Reading a Nanobody Interface on a Bacterial Regulatory Protein, One Question at a Time

How does a small binder hold a surface that is oily in one place and charged in the next? The site here joins a helix face carrying aromatic, acidic and basic side chains to a neighboring strand patch of small apolar residues. A binder needs greasy groups for the oily parts and matching charges for the rest, without crowding either.

The target is a regulatory protein from bacteria; the binder is a nanobody, a single antibody domain that makes contact mainly through three loops, CDR1 to CDR3. Everything below, complex structures and rankings alike, is computed, and nothing has been measured at the bench. Residues are numbered sequentially along each chain, not by an antibody scheme.

Target sequence: MSTEGGDKLRSLVVEDEWAARNYLVELLDGSNLAQVTGAVASADEARELLLGDGRHAFDVVFLDVRLSGGRNEGLDIARALSALPQTPMLVLATAFNAHALEAYDLGVADYLLKPFTEQRVEQCLHRLRARRPKLEPSGPLRIAARRQKSLVFFDRDEVWAFEAAERLTRVHTAQGVFDVDLSLSAIEASFGRALARVHRNWLVNVAHIKEFERDSETRVWVGEGLMADGRGIHVPVARERAQQLRDMLLASAAGVRRRT

Starting nanobody, the first parent sequence: EVQLVESGGGLVQPGGSLRLSCAASGSIDDKTQMAWYRQAPGKGRELVAGIRRDFAPDYADSVKGRFTISRDNAKNTLYLQMNSLRPEDTAVYYCAFGRMRGYLSESLDYWGQGTLVTVSS

In silico complex, binder last:
Amino acid sequence: MSTEGGDKLRSLVVEDEWAARNYLVELLDGSNLAQVTGAVASADEARELLLGDGRHAFDVVFLDVRLSGGRNEGLDIARALSALPQTPMLVLATAFNAHALEAYDLGVADYLLKPFTEQRVEQCLHRLRARRPKLEPSGPLRIAARRQKSLVFFDRDEVWAFEAAERLTRVHTAQGVFDVDLSLSAIEASFGRALARVHRNWLVNVAHIKEFERDSETRVWVGEGLMADGRGIHVPVARERAQQLRDMLLASAAGVRRRT
Amino acid sequence: EVQLVESGGGLVQPGGSLRLSCAASGSIDDKTQMAWYRQAPGKGRELVAGIRRDFAPDYADSVKGRFTISRDNAKNTLYLQMNSLRPEDTAVYYCAFGRMRGYLSESLDYWGQGTLVTVSS
Repeated sequence: MSTEGGDKLRSLVVEDEWAARNYLVELLDGSNLAQVTGAVASADEARELLLGDGRHAFDVVFLDVRLSGGRNEGLDIARALSALPQTPMLVLATAFNAHALEAYDLGVADYLLKPFTEQRVEQCLHRLRARRPKLEPSGPLRIAARRQKSLVFFDRDEVWAFEAAERLTRVHTAQGVFDVDLSLSAIEASFGRALARVHRNWLVNVAHIKEFERDSETRVWVGEGLMADGRGIHVPVARERAQQLRDMLLASAAGVRRRT
Repeated sequence: EVQLVESGGGLVQPGGSLRLSCAASGSIDDKTQMAWYRQAPGKGRELVAGIRRDFAPDYADSVKGRFTISRDNAKNTLYLQMNSLRPEDTAVYYCAFGRMRGYLSESLDYWGQGTLVTVSS
């Protein structure tokens, strides 16, 4: 079910020098602990990937302090990233140890001196893996919801979806629909990749998606079984999110091939 | 293991175009890095463009917007389309394939023999 435990660290490499960038990519990919899923040469490309929602595609970023001809643009990116929620682990790469105190204050996971060695990179990856939280809760263990004047409690795997309705959030479960005091954004921040934001008003538990339907509109069936046989709900999927959701679901499954 | 054969070099006037090809034999996987380098007389080799299957192509600043690297996986062939050529593009162009084995730019495993490009009026 979960694909995060034991999986390779999805890595972004940001380094303007071709040889250094591709050597680090080679060391990371060759380690069996990481998989490089992005490699960019410029500060502008790095900002585009890291300072928006694209940062959630990475578990760790290896960021050269000096980009674009020797300016400390990498460090500027690190500072900007530290102000955002739910960021990848940060490893700073540098030819000099001049920024060690600031790196500590930014909470970087490691600090690599260039030129890299295979041994040092493997050491770094083992440290990162030890710091990487498993799919254990980074937030609350259970969801508390209201039923009139009482509280009800659900384990994470009992939740089908969360729905925003005006000023209220609702949790959908096999036991019914209940009010929750948290916003969708707060819930999304607490539960990470276990929930998919399929619509501006809907977060869906990926483990409970049982059917994906695409005709004039895209919808998912979320529940305990298939629509014909089980209990569940249809959840709309925003047009701009439909292809990404389909690709994500197929990437974690066997039986139907993705086209590429 | 891998043999590389470059072609497409020659003499061209400023503003003209050339297309370089590099045919590779042997085993190539999705982690193989492929690049074009060039070396002008009396100078070191420098990267012109690089490509790895999973990433966007990379270009030297001096050639951005004028050169396009591409590959044909079915033919194991790497291409460099060179447009708007300038006299300073005159060099021997080398194709390189493989894994980056070290920190230096010339650490790729396999290198072609080179093809001369001369840009002059």

In the starting model, the binder's Q33 (CDR1) lies against the target's N22. In CDR2, R52 pairs with the acid D29, F55 sits on V25, V36, G38 and A39, and D58 meets W18 and R21. In CDR3, R99 pairs with E26, M100 covers W18, A19, N22 and Y23, and Y103 reaches A20, Y23, K114, P115 and F116. Framework L47 adds contact with W18.

1. Q: The first step makes the mutation Q33→M in CDR1, where the binder's glutamine rests on the target's N22. What does a longer, apolar side chain do here?
A: It outperforms the starting design in silico and becomes the parent sequence. M33 keeps N22 and adds the target's W18. Methionine is less polar than glutamine, which probably suits the face of a tryptophan better.

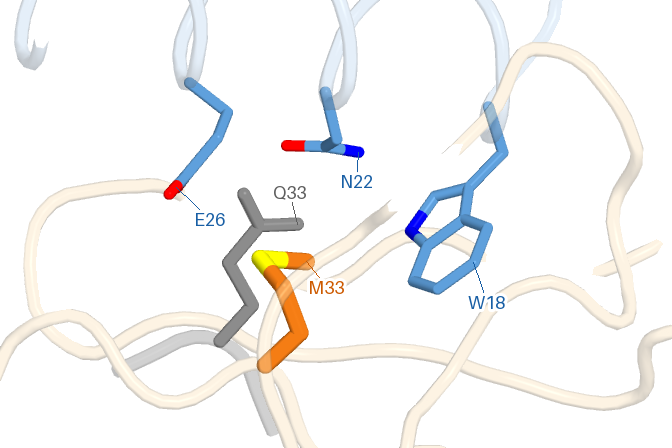
Close-up of Q33→M, with the old side chain in gray, the new one in orange and the target's W18, N22 and E26 in blue. Only one of the repeated predictions is pictured each time, with dashes for its possible hydrogen bonds; some don't hold up in repeat predictions, and the text doesn't count them.

2. Q: Three mutations come together: D58→H/G102→V/Y103→P. In the parent sequence D58 touches the target's W18 and pairs with R21, G102 only grazes A19 and Y23, and Y103 covers A20, K114, P115 and F116. How does the trio fare?
A: The modelled interaction gets weaker, and the parent sequence stays. H58 keeps W18 and a hydrogen bond to R21, V102 makes slight contact with Y23, and P103 now rests on Y23 alone. The whole binder also shifts, with R52 moving to V25 and E26. Proline is much smaller than tyrosine, which may explain the lost reach, but the drop cannot be pinned on one mutation.

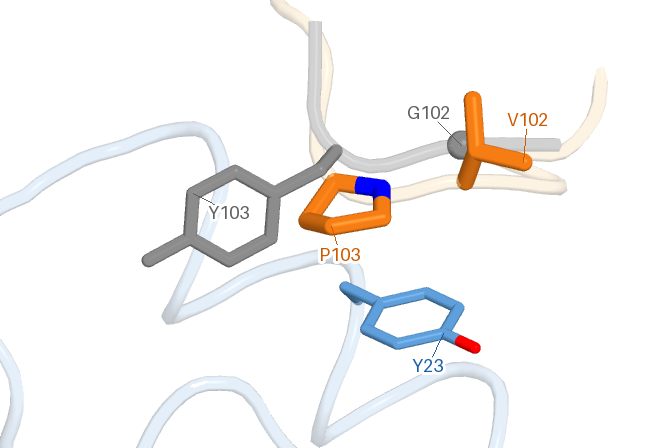
Close-up of Y103→P and G102→V near the target's Y23, with the old binder laid onto the new pose.

3. Q: Now D58→H stands alone, on the same parent sequence. The aspartate touches the target's W18 and forms a salt bridge with R21. Can histidine take its place?
A: Not in this background: the mutation underperforms in silico and is dropped. H58 still lies on W18 but has no listed contact with R21, and the binder's A35 and M100 lose their contacts with W18. The likely cost is the negative charge that faced the target's arginine.

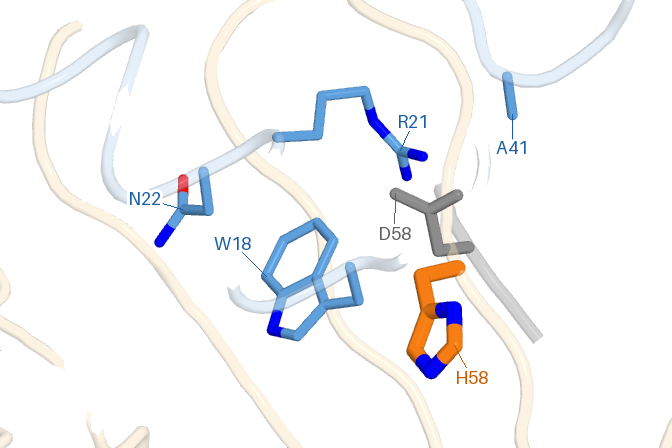
Close-up of D58→H, with the target's W18, R21, N22 and A41.

4. Q: This step combines M33→I/A56→P/Y103→P. M33 touches the target's W18 and N22, A56 has no lasting contact, and Y103 covers A20, K114, P115 and F116. What happens when all three change?
A: The trio outperforms the parent sequence in silico and replaces it. I33 holds the same two residues, P56 still touches nothing steadily, and P103 rests on Y23 and P115. Contacts at 103 shrink, so contact count does not explain the gain. One possibility is that proline's rigidity helps the loops, but no single mutation can be credited here.

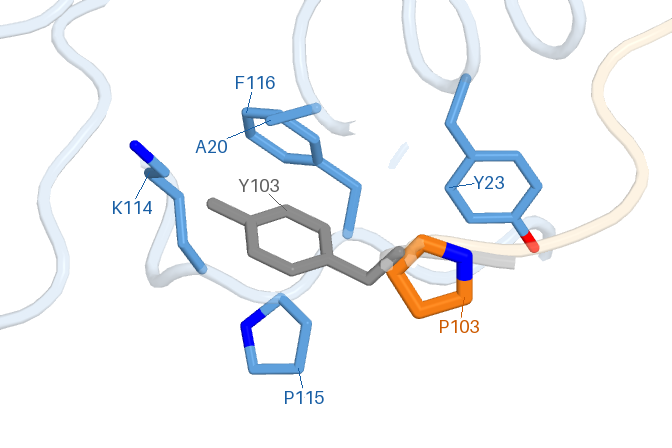
Close-up of Y103→P, with the target's A20, Y23, K114, P115 and F116.

5. Q: Two mutations add hydroxyl-bearing rings: F55→Y/P103→Y. F55 sits on the target's V25, G38 and A39, while P103 touches Y23 and P115. Does the interface accept both?
A: It underperforms by a wide margin in silico, and the parent sequence stands. The model no longer places the complex reliably, so there are no new contacts to interpret. A polar hydroxyl in the apolar patch under residue 55 is a plausible problem, though the pair was not separated.

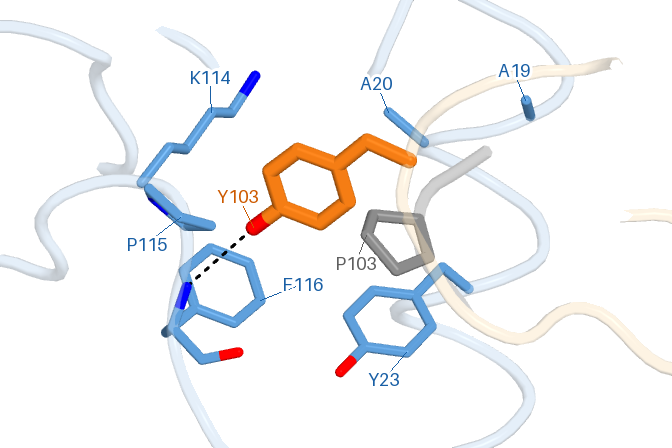
Close-up of P103→Y, with the target's A19, A20, Y23, K114, P115 and F116.

6. Q: R52→L swaps a positive charge for an oily side chain. In the parent sequence, R52 forms a salt bridge with the target's D29. How much does that matter?
A: A great deal in this background. The modelled interaction gets far weaker, no dependable pose remains, and the mutation is not kept. Leucine cannot pair with an acid, so losing the link to D29 is the likely reason.

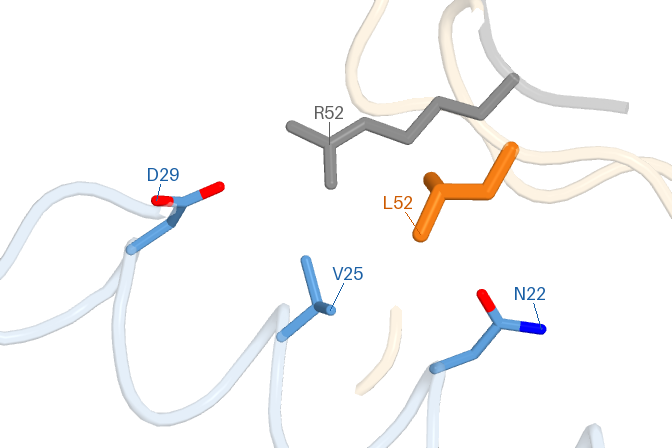
Close-up of R52→L, with the target's N22, V25 and D29.

7. Q: Three positions shrink or turn polar together: I33→V/P56→S/R101→S. I33 touches the target's W18 and N22, P56 has no steady contact, and R101 pairs with E26. What is the combined effect?
A: The trio underperforms in silico, leaving the parent sequence unchanged. V33 keeps W18 but loses N22, S56 grazes E45, and S101 grazes Y23. Two contacts elsewhere also go: R52 with D29, and M100 with W18. Serine carries no charge to offer E26, which probably contributes, but the shares cannot be divided.

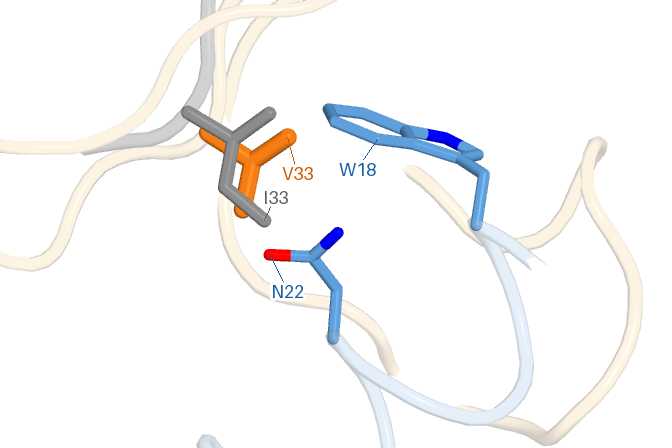
Close-up of I33→V, with the target's W18 and N22.

8. Q: L104→I exchanges one apolar side chain for another of equal size. The leucine only brushes the target's A19. Does the shape change register?
A: Hardly. The variant ranks about level with the parent sequence in silico, which is retained. I104 brushes A19 just as before, and a position with so little contact probably has little to lose.

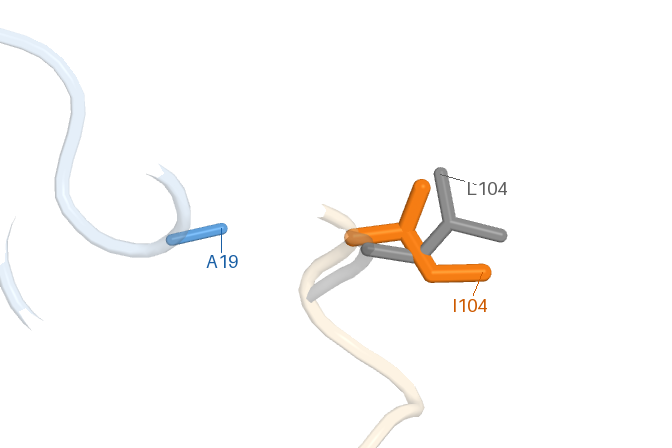
Close-up of L104→I, with the target's A19.

9. Q: D58→H returns, this time with G102→V. D58 touches the target's W18 and pairs with R21; G102 grazes Y23. Is the result the same in the newer background?
A: No, the pair outperforms the parent sequence in silico and takes over. H58 keeps W18 and forms a hydrogen bond to R21, while V102 still grazes Y23. R52 trades its salt bridge with D29 for a hydrogen bond to N22, and P103 loses P115. The contacts do not explain the gain; what they show is that histidine can still serve both W18 and R21.

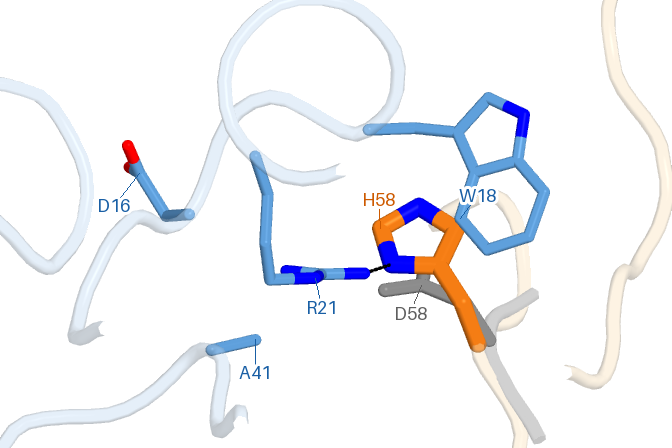
Close-up of D58→H, with the target's D16, W18, R21 and A41.

10. Q: I33→M, alone, puts methionine back in CDR1. The isoleucine touches the target's W18 and N22. Which side chain does the current background prefer?
A: Isoleucine, since the mutation underperforms in silico and the parent sequence remains. M33 touches the same two residues, so the contact list is silent on the cause. Methionine is the more flexible of the two, and holding it still may cost more.

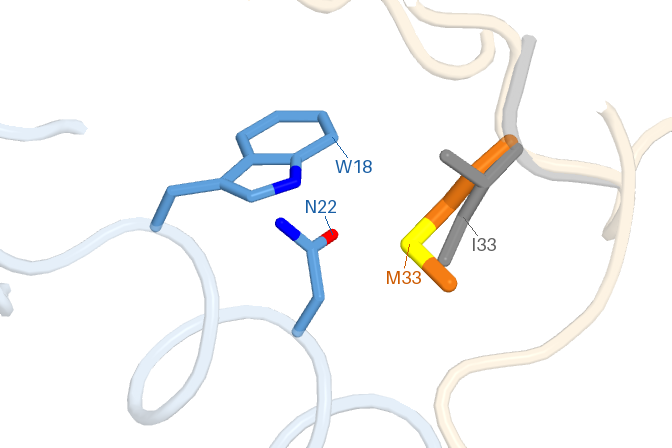
Close-up of I33→M, with the target's W18 and N22.

11. Q: R52→L is tried again, but its surroundings have changed. R52 now hydrogen-bonds to the target's N22, including its backbone, touches V25 and pairs with E26. What does leucine do here?
A: The modelled interaction gets stronger, and L52 enters the parent sequence. Leucine merely grazes N22 and V25, while F55 gains T37. Lost contacts cannot explain a gain, but the target's acids still have partners: R99 pairs with E26 and R53 with D29. That may make a third arginine dispensable.

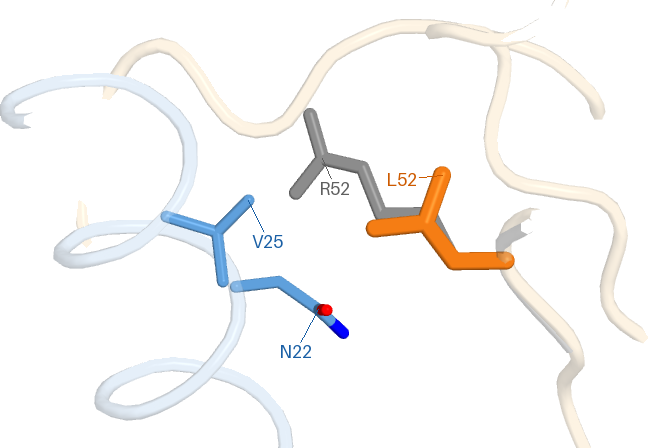
Close-up of R52→L, with the target's N22 and V25 and the old binder laid onto the new pose.

12. Q: R53→N/M100→R removes one charge and adds another. R53 pairs with the target's D29 and hydrogen-bonds to the backbone of V36; M100 covers W18, A19, N22 and Y23. Can the interface absorb the exchange?
A: The pair falls far below the parent sequence in silico and is set aside, with no pose firm enough to read. Asparagine cannot replace the charge facing D29, and arginine brings charge to a largely apolar contact. Either could be responsible.

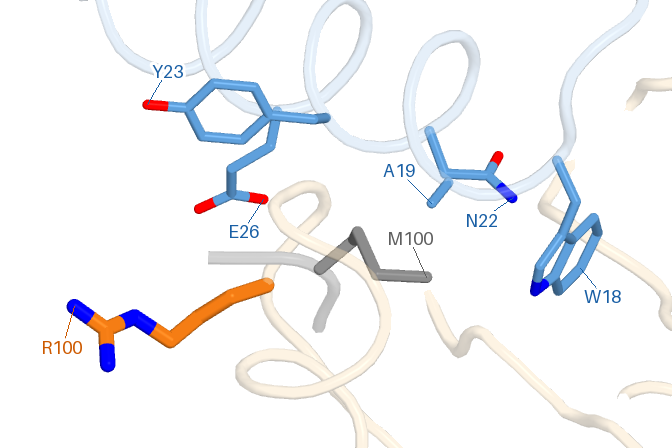
Close-up of M100→R, laid onto the earlier design's pose, with the target's W18, A19, N22, Y23 and E26.

13. Q: H58→Y/M100→L/V102→I makes three changes at once. H58 touches the target's W18 and R21 and hydrogen-bonds to R21, M100 covers W18, A19, N22 and Y23, and V102 grazes Y23. Do these relatively mild swaps hold?
A: They underperform heavily in silico, and the parent sequence is unchanged. The complex has no credible predicted arrangement, so the contacts offer no explanation and the three mutations cannot be told apart.

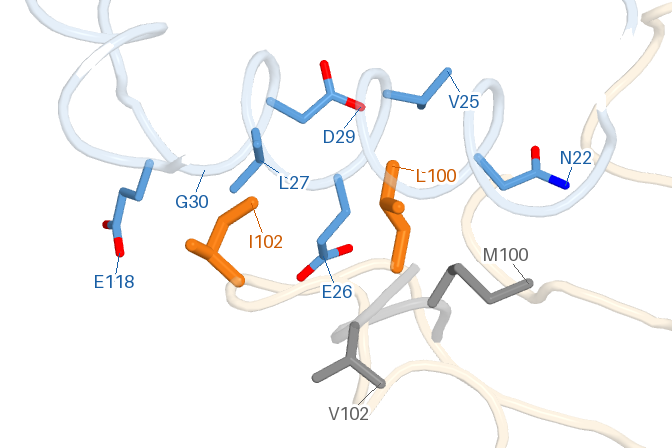
Close-up of M100→L and V102→I, laid onto the earlier design's pose, with the target's V25, E26, D29 and neighboring residues.

14. Q: I51→Y/F55→K alters the middle of CDR2. I51 grazes the target's W18, and F55 sits on V36, T37, G38 and A39. What follows from a larger ring and a new charge?
A: A steep computed loss; the parent sequence is kept, and the model settles on no reliable pose. Lysine's charge is a poor match for the mostly apolar strand patch, a likely factor, although tyrosine at 51 may share the blame.

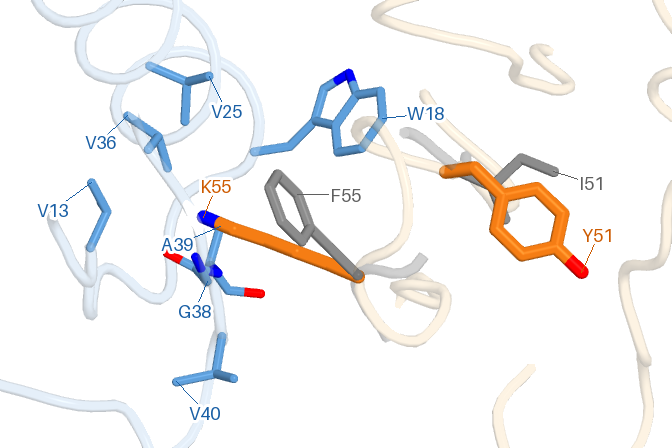
Close-up of F55→K and I51→Y, laid onto the earlier design's pose, with the target's W18, V36, G38, A39 and neighboring residues.

15. Q: G50→S adds only a small hydroxymethyl group, at a CDR2 glycine that grazes the target's W18. Is there room for it?
A: Apparently not. The single mutation underperforms severely in silico, the predicted complex loses its definition, and the glycine stays. Even a small side chain may crowd this spot beside the tryptophan or restrict the loop.

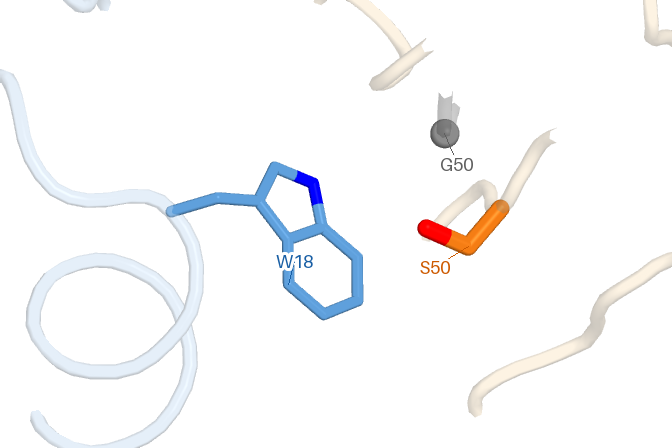
Close-up of G50→S, with the target's W18.

16. Q: I51→V trims one carbon from a side chain that grazes the target's W18. Does the interface notice?
A: Barely, if at all: the two versions rank about equal in silico, and the parent sequence is retained. V51 has no steady contact with the target, so the faint touch it gives up was probably worth little.

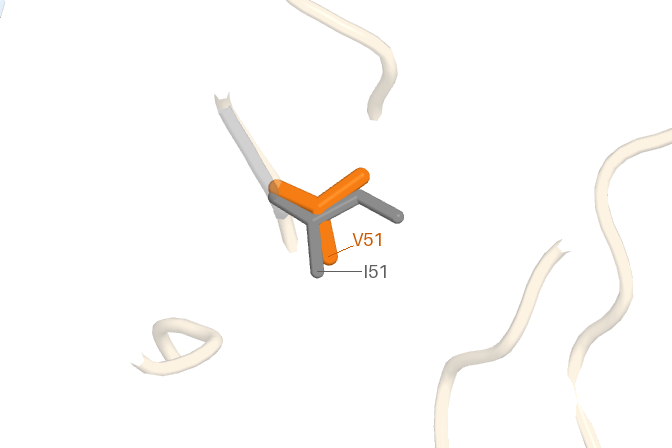
Close-up of I51→V, where no target residue is close enough to be drawn.

17. Q: P103→I/S105→W enlarges two CDR3 positions. P103 rests on the target's Y23, and S105 grazes W18 and A19. Does more apolar bulk help?
A: The modelled interaction gets weaker, and the parent sequence stays. I103 gains A19 and A20 while keeping Y23, but W105 finds no steady contact. Y37 loses its hydrogen bond to W18, and M100 loses W18 too. The large tryptophan may disturb its neighbors, though the two mutations were not tested apart.

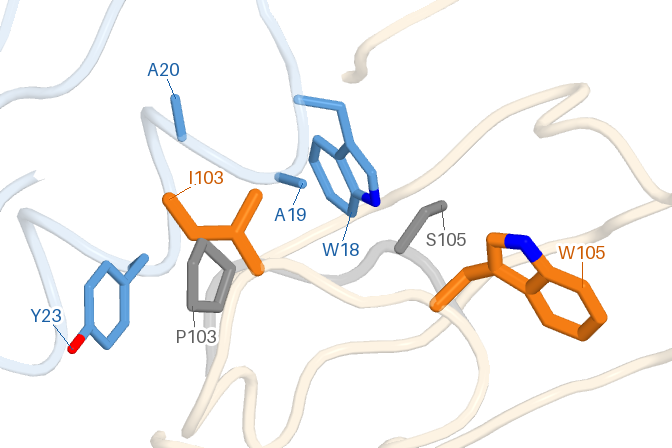
Close-up of P103→I and S105→W, with the target's W18, A19, A20 and Y23.

The best design is therefore the parent sequence set at step 11. It carries Q33→I/R52→L/A56→P/D58→H/G102→V/Y103→P and is predicted to be far better than the start.

Best design by computed ranking: EVQLVESGGGLVQPGGSLRLSCAASGSIDDKTIMAWYRQAPGKGRELVAGILRDFPPHYADSVKGRFTISRDNAKNTLYLQMNSLRPEDTAVYYCAFGRMRVPLSESLDYWGQGTLVTVSS

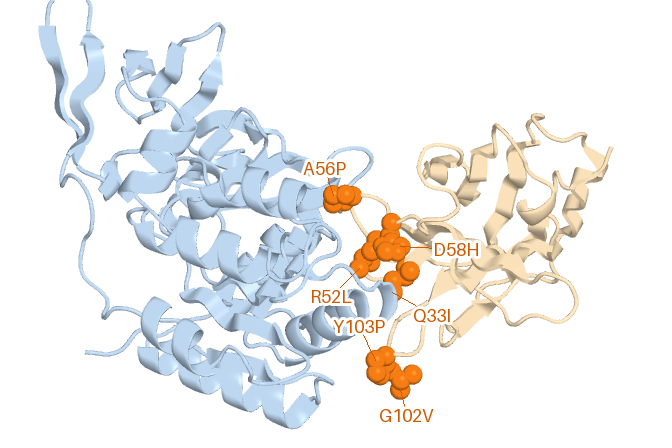
The whole final complex, with the target in pale blue, the binder in pale orange and the side chains that differ from the start as orange spheres.

Q: What does this target want from a binder?
A: The predictions favor a compact apolar residue at 33, against the target's W18 and N22. Isoleucine beats methionine in a direct swap, and methionine beats glutamine. At 55 they favor phenylalanine on the strand patch of V36, T37, G38 and A39; tyrosine and lysine both coincide with collapse, each alongside another mutation. M100 covers W18, A19, N22 and Y23, and its replacements fail only in combinations, so its importance is likely but not isolated.

Charge should answer charge. R53 faces D29 and R99 faces E26, though R99 was never varied and R53 only together with M100. Position 52 depends on context: arginine is needed in one background, and leucine is better in a later one. Position 58 does too, with histidine losing at first and later winning alongside V102.

The predictions advise keeping glycine at 50 and avoiding large additions near W18. Positions 51 and 104 tolerate small apolar swaps. Proline at 103 belongs to the best design, but its own contribution remains unproven. The broader lesson is to retest a mutation when its surroundings change.